# A nanobody against a phage tail assembly chaperone-like domain

The starting design was a 124-residue nanobody that lay across helices and loops of its target, a phage tail assembly chaperone-like domain-containing protein from Micromonas pusilla virus PL1. All structures and binding outcomes here were predicted, not measured.

Target sequence: MNRSQLVEKLIKESDPMPAYYSFLETWESIKFPPGHEKPPKAEFEAKLQALVDAQPLSKLREERNVLLDKTDKYTTPDYPHADEAAKQAWLDYRQVLRNLPSTATPTLDKDGNLGGFEWPAVPA

Starting nanobody: QVQLVESGGGLVQAGGSLRLSCAASRRLSDLYAVAWFRQAPGKEREFVAKILSPLGVTTYGDSVKGRFTISRDKGKNTVYLQMDSLKPEDTAVYYCAASDSRPGGSGREDFAYWGQGTQVTVSS

Predicted complex (target, then binder):
């Protein structure tokens, strides 16, 4: 999610929810109907910053999970690996994938594209 | 050294479809990632889509997700971008790019090889 999407997510969590709203990327940009009080600025900004800080790892996990899904078949008992070393290479690759959220420091650019690390090599 | 040659650009009405092709001078199996970027007048070059080898995992920019499909034909050393439901805001020069490293990112600096570009113009 980009910053604007995260702002809207927090607006939609309001209780009561505003009947209509507009927003950009800041608490100041949020406009609610007359008489509908905005959430306290400090509380909103703290929640927003926590969501922003979590986005690089969240995106890493999303893309990493696609790689795990694509390689699930190599972990089944019936997959015809050439030998035990070929099987172990796939298990090791998948373990590196599982560890990436703990070992990488991913970044997001302004367009929301992931970066700041390298993917492990795919077994032969 | 890799040469990338884009083709398939042109003029199309809004709501229409185009398919872009990127022919590579080397086997696609030698390239970890092949991507499409685009640059509209007055804007920075933005990520559109990428496909990773050998697993064929695809990633899309938010503005094109659900409308564009990247694919490859290993036998022809060609990557395609199928563009459906085209909008005037899709008007841009589209570039093919490739990497022989395994970057976790989709930024311009993650790709070492670039084509000359092909113009896509979507009329309203």
């Amino acid at each position: 999610m980009n910053r604007s999407q995260l702002v809207e997510k927090l607006i939609k969590e309001s209780d009561p929810m505003p009947a209509y709203y507009s927003f950009l990327e800041t608490w100041e940009s949020i406009k609610f109907p007359p008489g509908h009080e905005k959430p306290p600025k400090a509380e909103f900004e703290a929640k927003l910053q926590a969501l922003v800080d979590a986005q690089p790892l969240s995106k890493l996990r999303e893309e990493r999970n696609v790689l795990l899904d694509k390689t699930d078949k190599y972990t089944t008992p019936d997959y015809p690996h050439a030998d035990e070393a070929a099987k172990q290479a796939w298990l090791d690759y998948r373990q590196v994938l599982r560890n990436l959220p703990s070992t990488a420091t991913p970044t997001l650019d302004k367009d929301g594209n992931l970066g700041g690390f390298e993917w492990p090599a795919v077994p032969a | 050294q890799v040469q990338l040659v884009e083709s398939g650009g042109g003029l199309v009405q809004a709501g229409g479809s185009l398919r872009l092709s990127c022919a590579a001078s080397r086997r696609l199996s030698d390239l970890y990632a092949v991507a499409w970027f685009r640059q509209a007048p007055g804007k920075e070059r933005e990520f559109v889509a990428k496909i990773l080898s050998p697993l064929g995992v695809t990633t899309y920019g938010d503005s094109v997700k659900g409308r564009f499909t990247i694919s490859r034909d290993k036998g022809k050393n060609t990557v395609y971008l199928q563009m459906d439901s085209l909008k005037p805001e899709d008007t841009a020069v589209y570039y093919c790019a490739a990497s022989d490293s395994r970057p976790g990112g989709s930024g311009r600096e993650d790709f070492a090889y670039w084509g000359q570009g092909t113009q896509v113009t979507v009329s309203s």

Numbering runs sequentially along each chain and follows no antibody scheme. In CDR2, the binder's P54 rested on target V122, L55 on T71 and V122, and V57 on V66, L67 and K70. CDR3 paired backbone to backbone with the target, R102 with W119, G104 with F117 and S106 with L114. Framework residue E44 formed a salt bridge with target K110.

Each mutant was made from, and compared with, the best design so far, called the parent. All substitutions were in the binder.

## CDR1 and CDR3

With G107V, the binder appeared in the model to bind less tightly. The CDR3 glycine had made no steady target contact, and the mutant had no reliable pose, so contacts could not explain the decline.

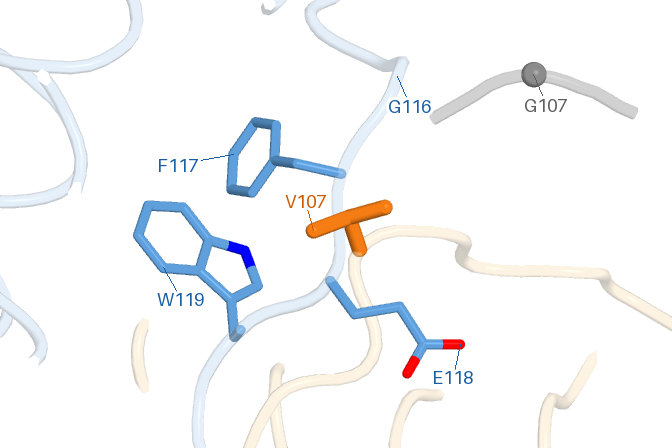
G107V laid onto the parent's pose near target G116, F117, E118 and W119, with the old side chain gray, the new one orange and the target blue. These views use one predicted model apiece and draw its polar contacts as dashes; the description keeps to bonds found in a majority of the models.

The next substitution was Y32R, and the predicted outcome was a decline. This CDR1 tyrosine had grazed target W119, whereas the arginine mutant could not be placed with confidence. An aromatic ring may have suited the tryptophan better than a flexible, charged chain.

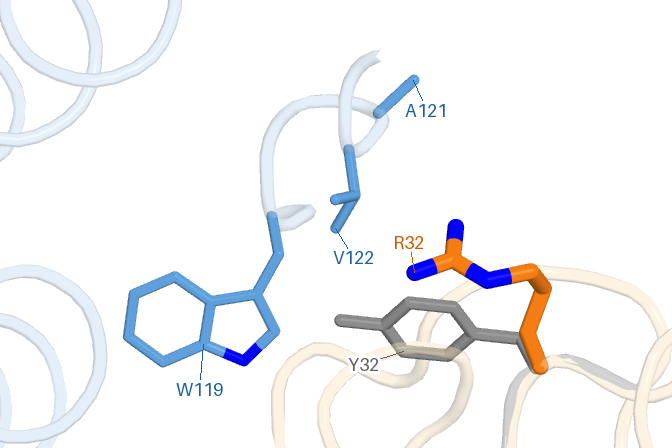
Y32R laid onto the parent's pose near target W119, A121 and V122.

Under L31F+P103R+G107V, predicted affinity moved sharply upward, and this mutant became the parent. Position 31 in CDR1 made no steady contact before or after, and R103 only brushed target F117 and E118, much as proline had brushed F117 and W119. V107, however, now packed against target D109 and N113. Elsewhere, the binder's K50 gained a salt bridge to target E63, L55 reached W90, and the G104 backbone gained a hydrogen bond to W119. Since G107V alone had been unfavorable, its effect evidently depended on the accompanying substitutions.

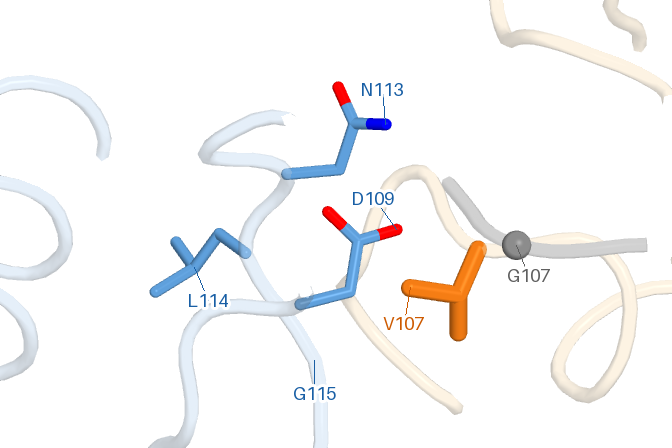
G107V with target D109, N113, L114 and G115.

Swapping in R102K+G104L gave a much weaker predicted binder, with no dependable pose. In the parent, R102 had formed a salt bridge with target E118, hydrogen-bonded to the W119 backbone and packed on W119 and A121, while G104 had bonded to F117 and W119. Lysine kept the charge but lacked arginine's flat guanidinium group, and leucine added bulk at a close backbone contact. Either could have been responsible.

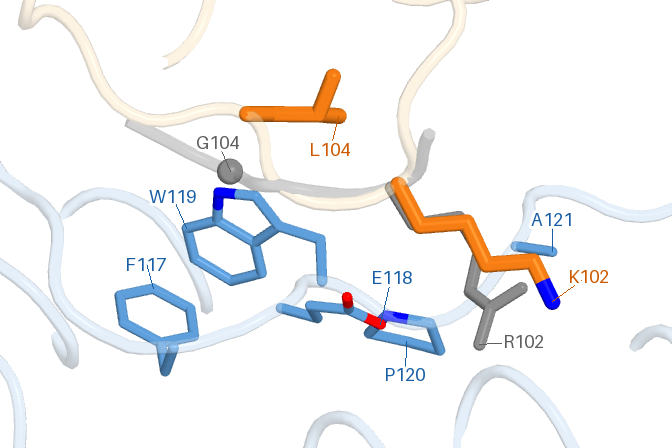
R102K+G104L with target F117, E118, W119, P120 and A121.

With R103P+V107G, the binder was predicted to hold the target far less tightly. The packing of position 107 on target D109 and N113 vanished, as did the K50 salt bridge and the hydrogen bond from G104 to W119, while position 103 remained at the fringe. This mutant differed from the start only by L31F, so that substitution alone did not account for the earlier gain.

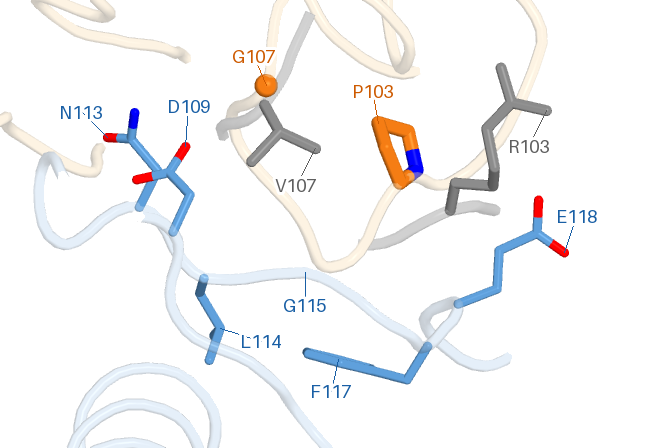
R103P+V107G with target D109, N113, L114, G115, F117 and E118.

## CDR2 and CDR3 along the binding face

The pair L55H+S106G brought a steep decline in predicted binding, and the complex could not be modelled confidently. L55 had nestled against target T71, W90 and V122, a largely nonpolar patch that may have suited histidine poorly. S106 had bonded to target L114 through its backbone, which glycine could also do, though perhaps in a floppier loop. The two effects were not separated.

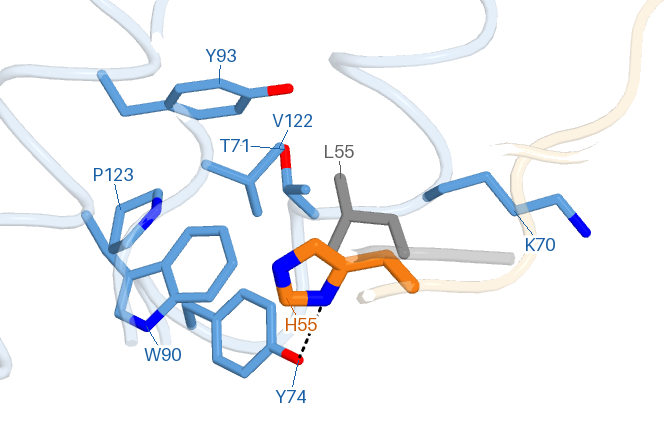
L55H with target K70, T71, Y74, W90, Y93, V122 and P123.

Under V107I, predicted affinity hardly moved, and the parent was retained. Isoleucine kept valine's packing on target D109 and N113 and also reached G115. The site appeared to have room for the extra carbon without rewarding it.

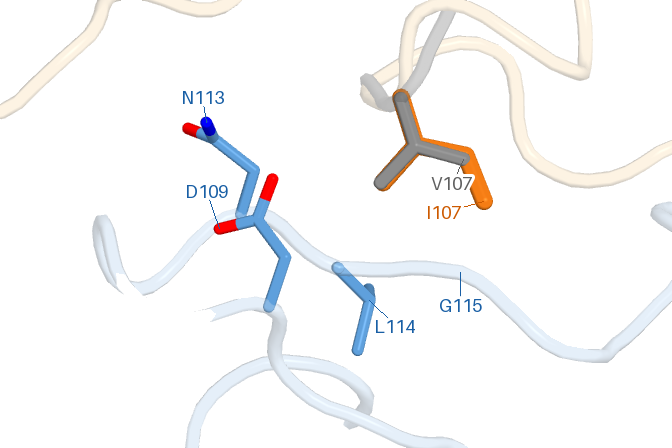
V107I with target D109, N113, L114 and G115.

Swapping in L52V left a far weaker binder in the prediction. This CDR2 leucine had only lightly touched target L67 and W119, yet the mutant had no trustworthy pose. Such slight contacts did not explain the size of the loss, though the shorter, beta-branched valine may have left a gap or altered the loop.

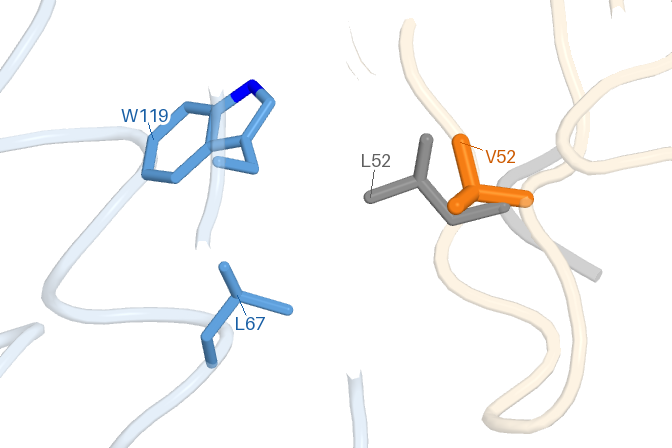
L52V with target L67 and W119.

With R103S, the modelled binder held on much less tightly. Serine, like arginine, merely skimmed target F117 and E118, and it also grazed W119. The losses lay elsewhere, in the binder's K50 salt bridge to E63, the G104 hydrogen bond to W119 and the packing of V107 on N113. This single substitution showed that R103 mattered to the prediction, perhaps by shaping CDR3 or by placing positive charge near E118.

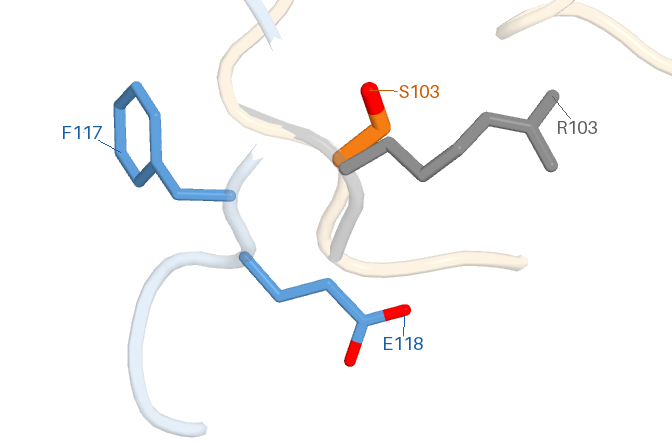
R103S with target F117 and E118.

For S53N+E109K, the predicted outcome was an improvement, and both substitutions were carried forward. Neither position 53 in CDR2 nor position 109 in CDR3 made steady target contact before or after, so contacts did not explain the gain. Loop conformation or the binder's more positive charge might have contributed.

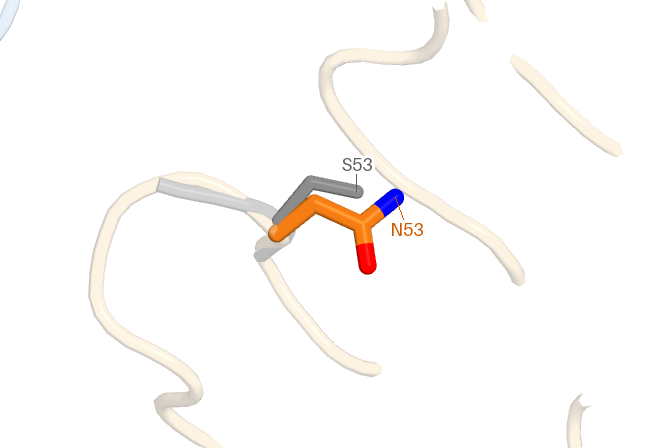
S53N, with no target residue close enough to be drawn.

Under G104N, computed affinity moved far downward. Asparagine kept the backbone pairing with target F117, packed against that residue and added a hydrogen bond to the L114 backbone. However, the bond to W119 disappeared, and the binder's L55 lost touch with W90. A side chain here may have shifted the binder or strained a conformation open to glycine, which would also fit the earlier mutant containing G104L.

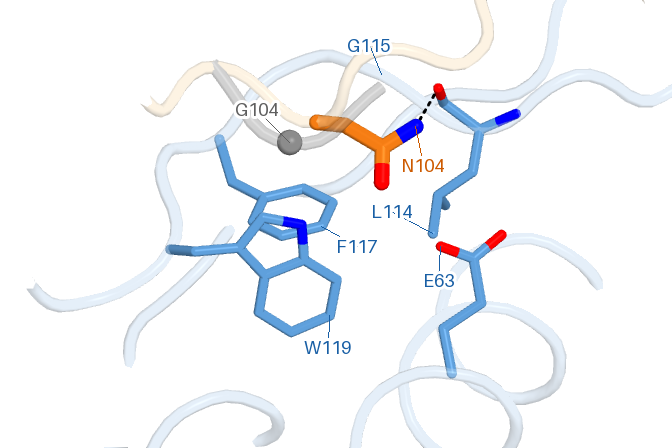
G104N with target E63, L114, G115, F117 and W119.

## The E63 helix and the opposite edge

Swapping in T59Y produced a stronger predicted binder, which became the parent. Threonine at this CDR2 position had scarcely reached target E63. Tyrosine packed on E63 and V66 and hydrogen-bonded to the E63 backbone, its long ring apparently spanning the gap to the helix. The gain came despite the loss of the hydrogen bond from binder G104 to W119, so that bond was not indispensable.

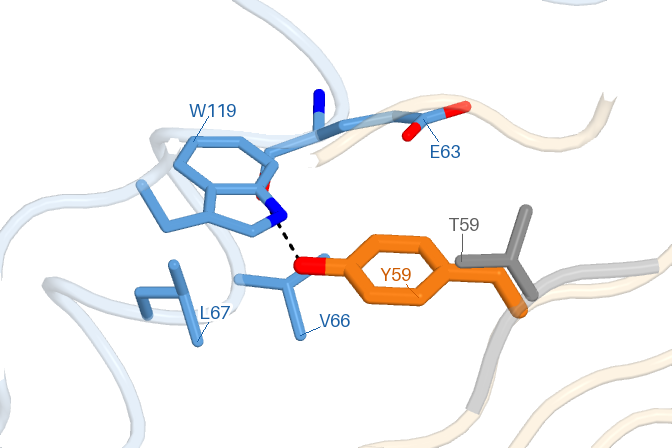
T59Y with target E63, V66, L67 and W119.

With V107L, the binder was predicted to bind about as tightly as before, and valine stayed. In this parent V107 packed only on target D109, while leucine also reached N113 and G115. As with isoleucine, wider contact brought no clear benefit.

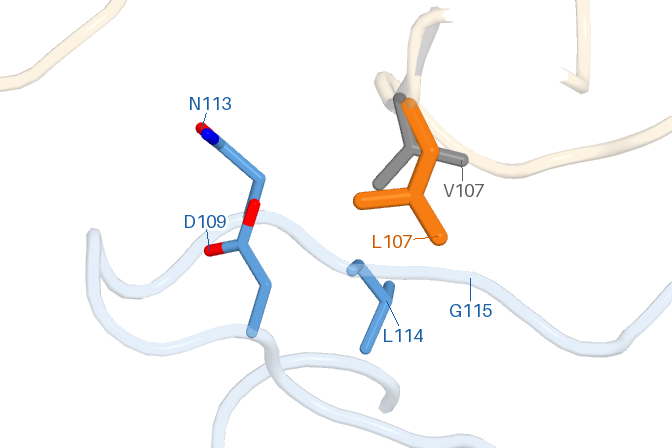
V107L with target D109, N113, L114 and G115.

The substitution Y59I led to a decline in predicted binding. Isoleucine still packed on target E63 but lost the V66 contact and the hydrogen bond to the E63 backbone. A new salt bridge between binder D62 and target K59 did not make up the difference. Nonpolar bulk alone seemed a poor replacement for tyrosine's reach and hydroxyl group.

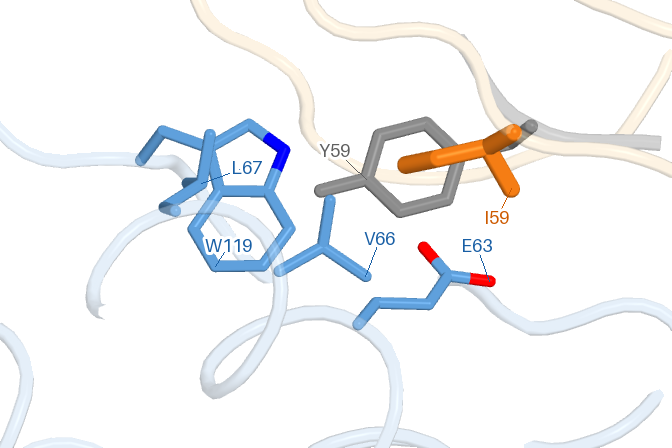
Y59I with target E63, V66, L67 and W119.

## Around target W119

Under R102H+V107I, predicted affinity stayed roughly level, and the parent was kept. Histidine preserved the backbone pairing with target W119 and the packing on A121, but gave up the E118 salt bridge and arginine's other contacts with W119. I107 packed on D109 as valine had. Because V107I had been neutral in an earlier parent, the salt bridge was probably dispensable.

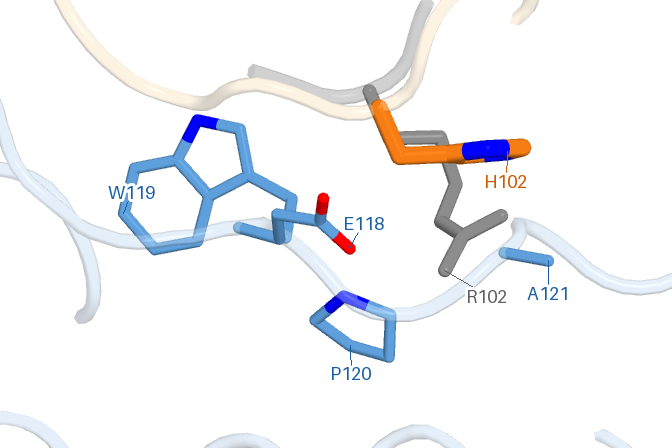
R102H with target E118, W119, P120 and A121.

Swapping in L52S+R103K+G105S made the predicted binder much weaker. L52 had packed on target W119 in this parent, whereas serine made no steady contact. Positions 103 and 105 touched the target only lightly, before and after. Elsewhere, the binder's L55 lost W90, and Y59 lost both V66 and its hydrogen bond to E63. The damage was consistent with a need for leucine at 52, but could not be assigned to one substitution.

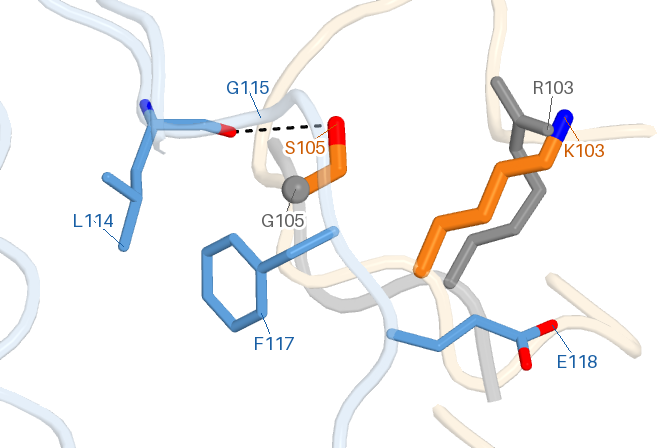
G105S and R103K with target L114, G115, F117 and E118.

With L52K+Y59T, the binder appeared in the prediction to bind far less tightly, and no confident placement emerged. Lysine put a charge where leucine had packed on target W119, while threonine removed the ring that had reached E63 and V66. Both substitutions plausibly contributed.

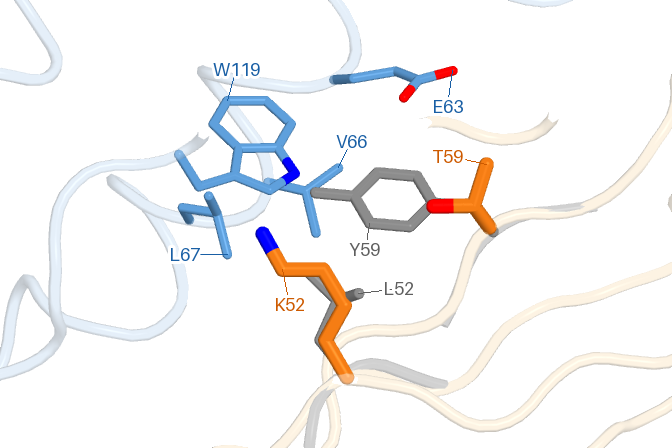
L52K+Y59T laid onto the parent's pose near target E63, V66, L67 and W119.

For R102V, the computed outcome was a decline. Valine kept the backbone pairing with target W119 and packed on E118, but lost the salt bridge, the other W119 contacts and the packing on A121. The binder's L55 also left W90. Since histidine had been tolerated without the salt bridge, reach toward A121 may have mattered more than charge.

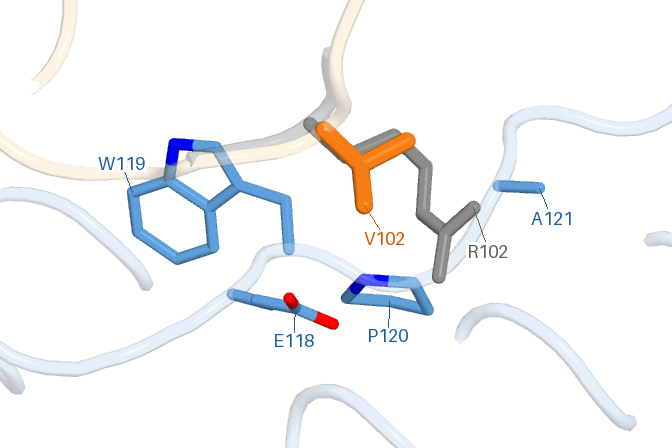
R102V with target E118, W119, P120 and A121.

## The whole interface

The best design carried L31F+S53N+T59Y+P103R+G107V+E109K. It was predicted to bind far better than the start, with a confidently modelled interface.

Final nanobody: QVQLVESGGGLVQAGGSLRLSCAASRRLSDFYAVAWFRQAPGKEREFVAKILNPLGVTYYGDSVKGRFTISRDKGKNTVYLQMDSLKPEDTAVYYCAASDSRRGGSVRKDFAYWGQGTQVTVSS

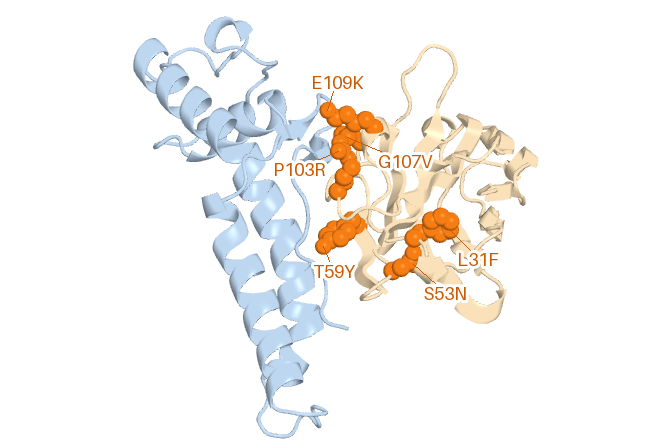
The final complex, with the target pale blue, the binder pale orange and side chains that differ from the start as orange spheres.

The predictions favored a binder that surrounded target W119 with Y32, L52 and R102, and laid nonpolar CDR2 residues on the neighboring surface. There, P54 met target V122, L55 met T71, W90, Y93 and V122, and V57 met V66, L67 and K70. Tyrosine was preferred at binder position 59, where it both packed and hydrogen-bonded at the E63 helix. The framework added E44 against target K110 and F47 against N113.

In CDR3, the models favored backbone pairing from positions 102, 104 and 106 to target W119, F117 and L114. Position 104 did best as glycine, and 103 as arginine despite its slight contact. Arginine or histidine served at 102, and valine, isoleucine or leucine at 107 once F31 and R103 were present.

The predictions argued against arginine at 32, a shorter or polar residue at 52, threonine or isoleucine at 59, valine at 102, serine at 103 and added bulk at 104. Extra contacts alone were no guarantee of tighter predicted binding.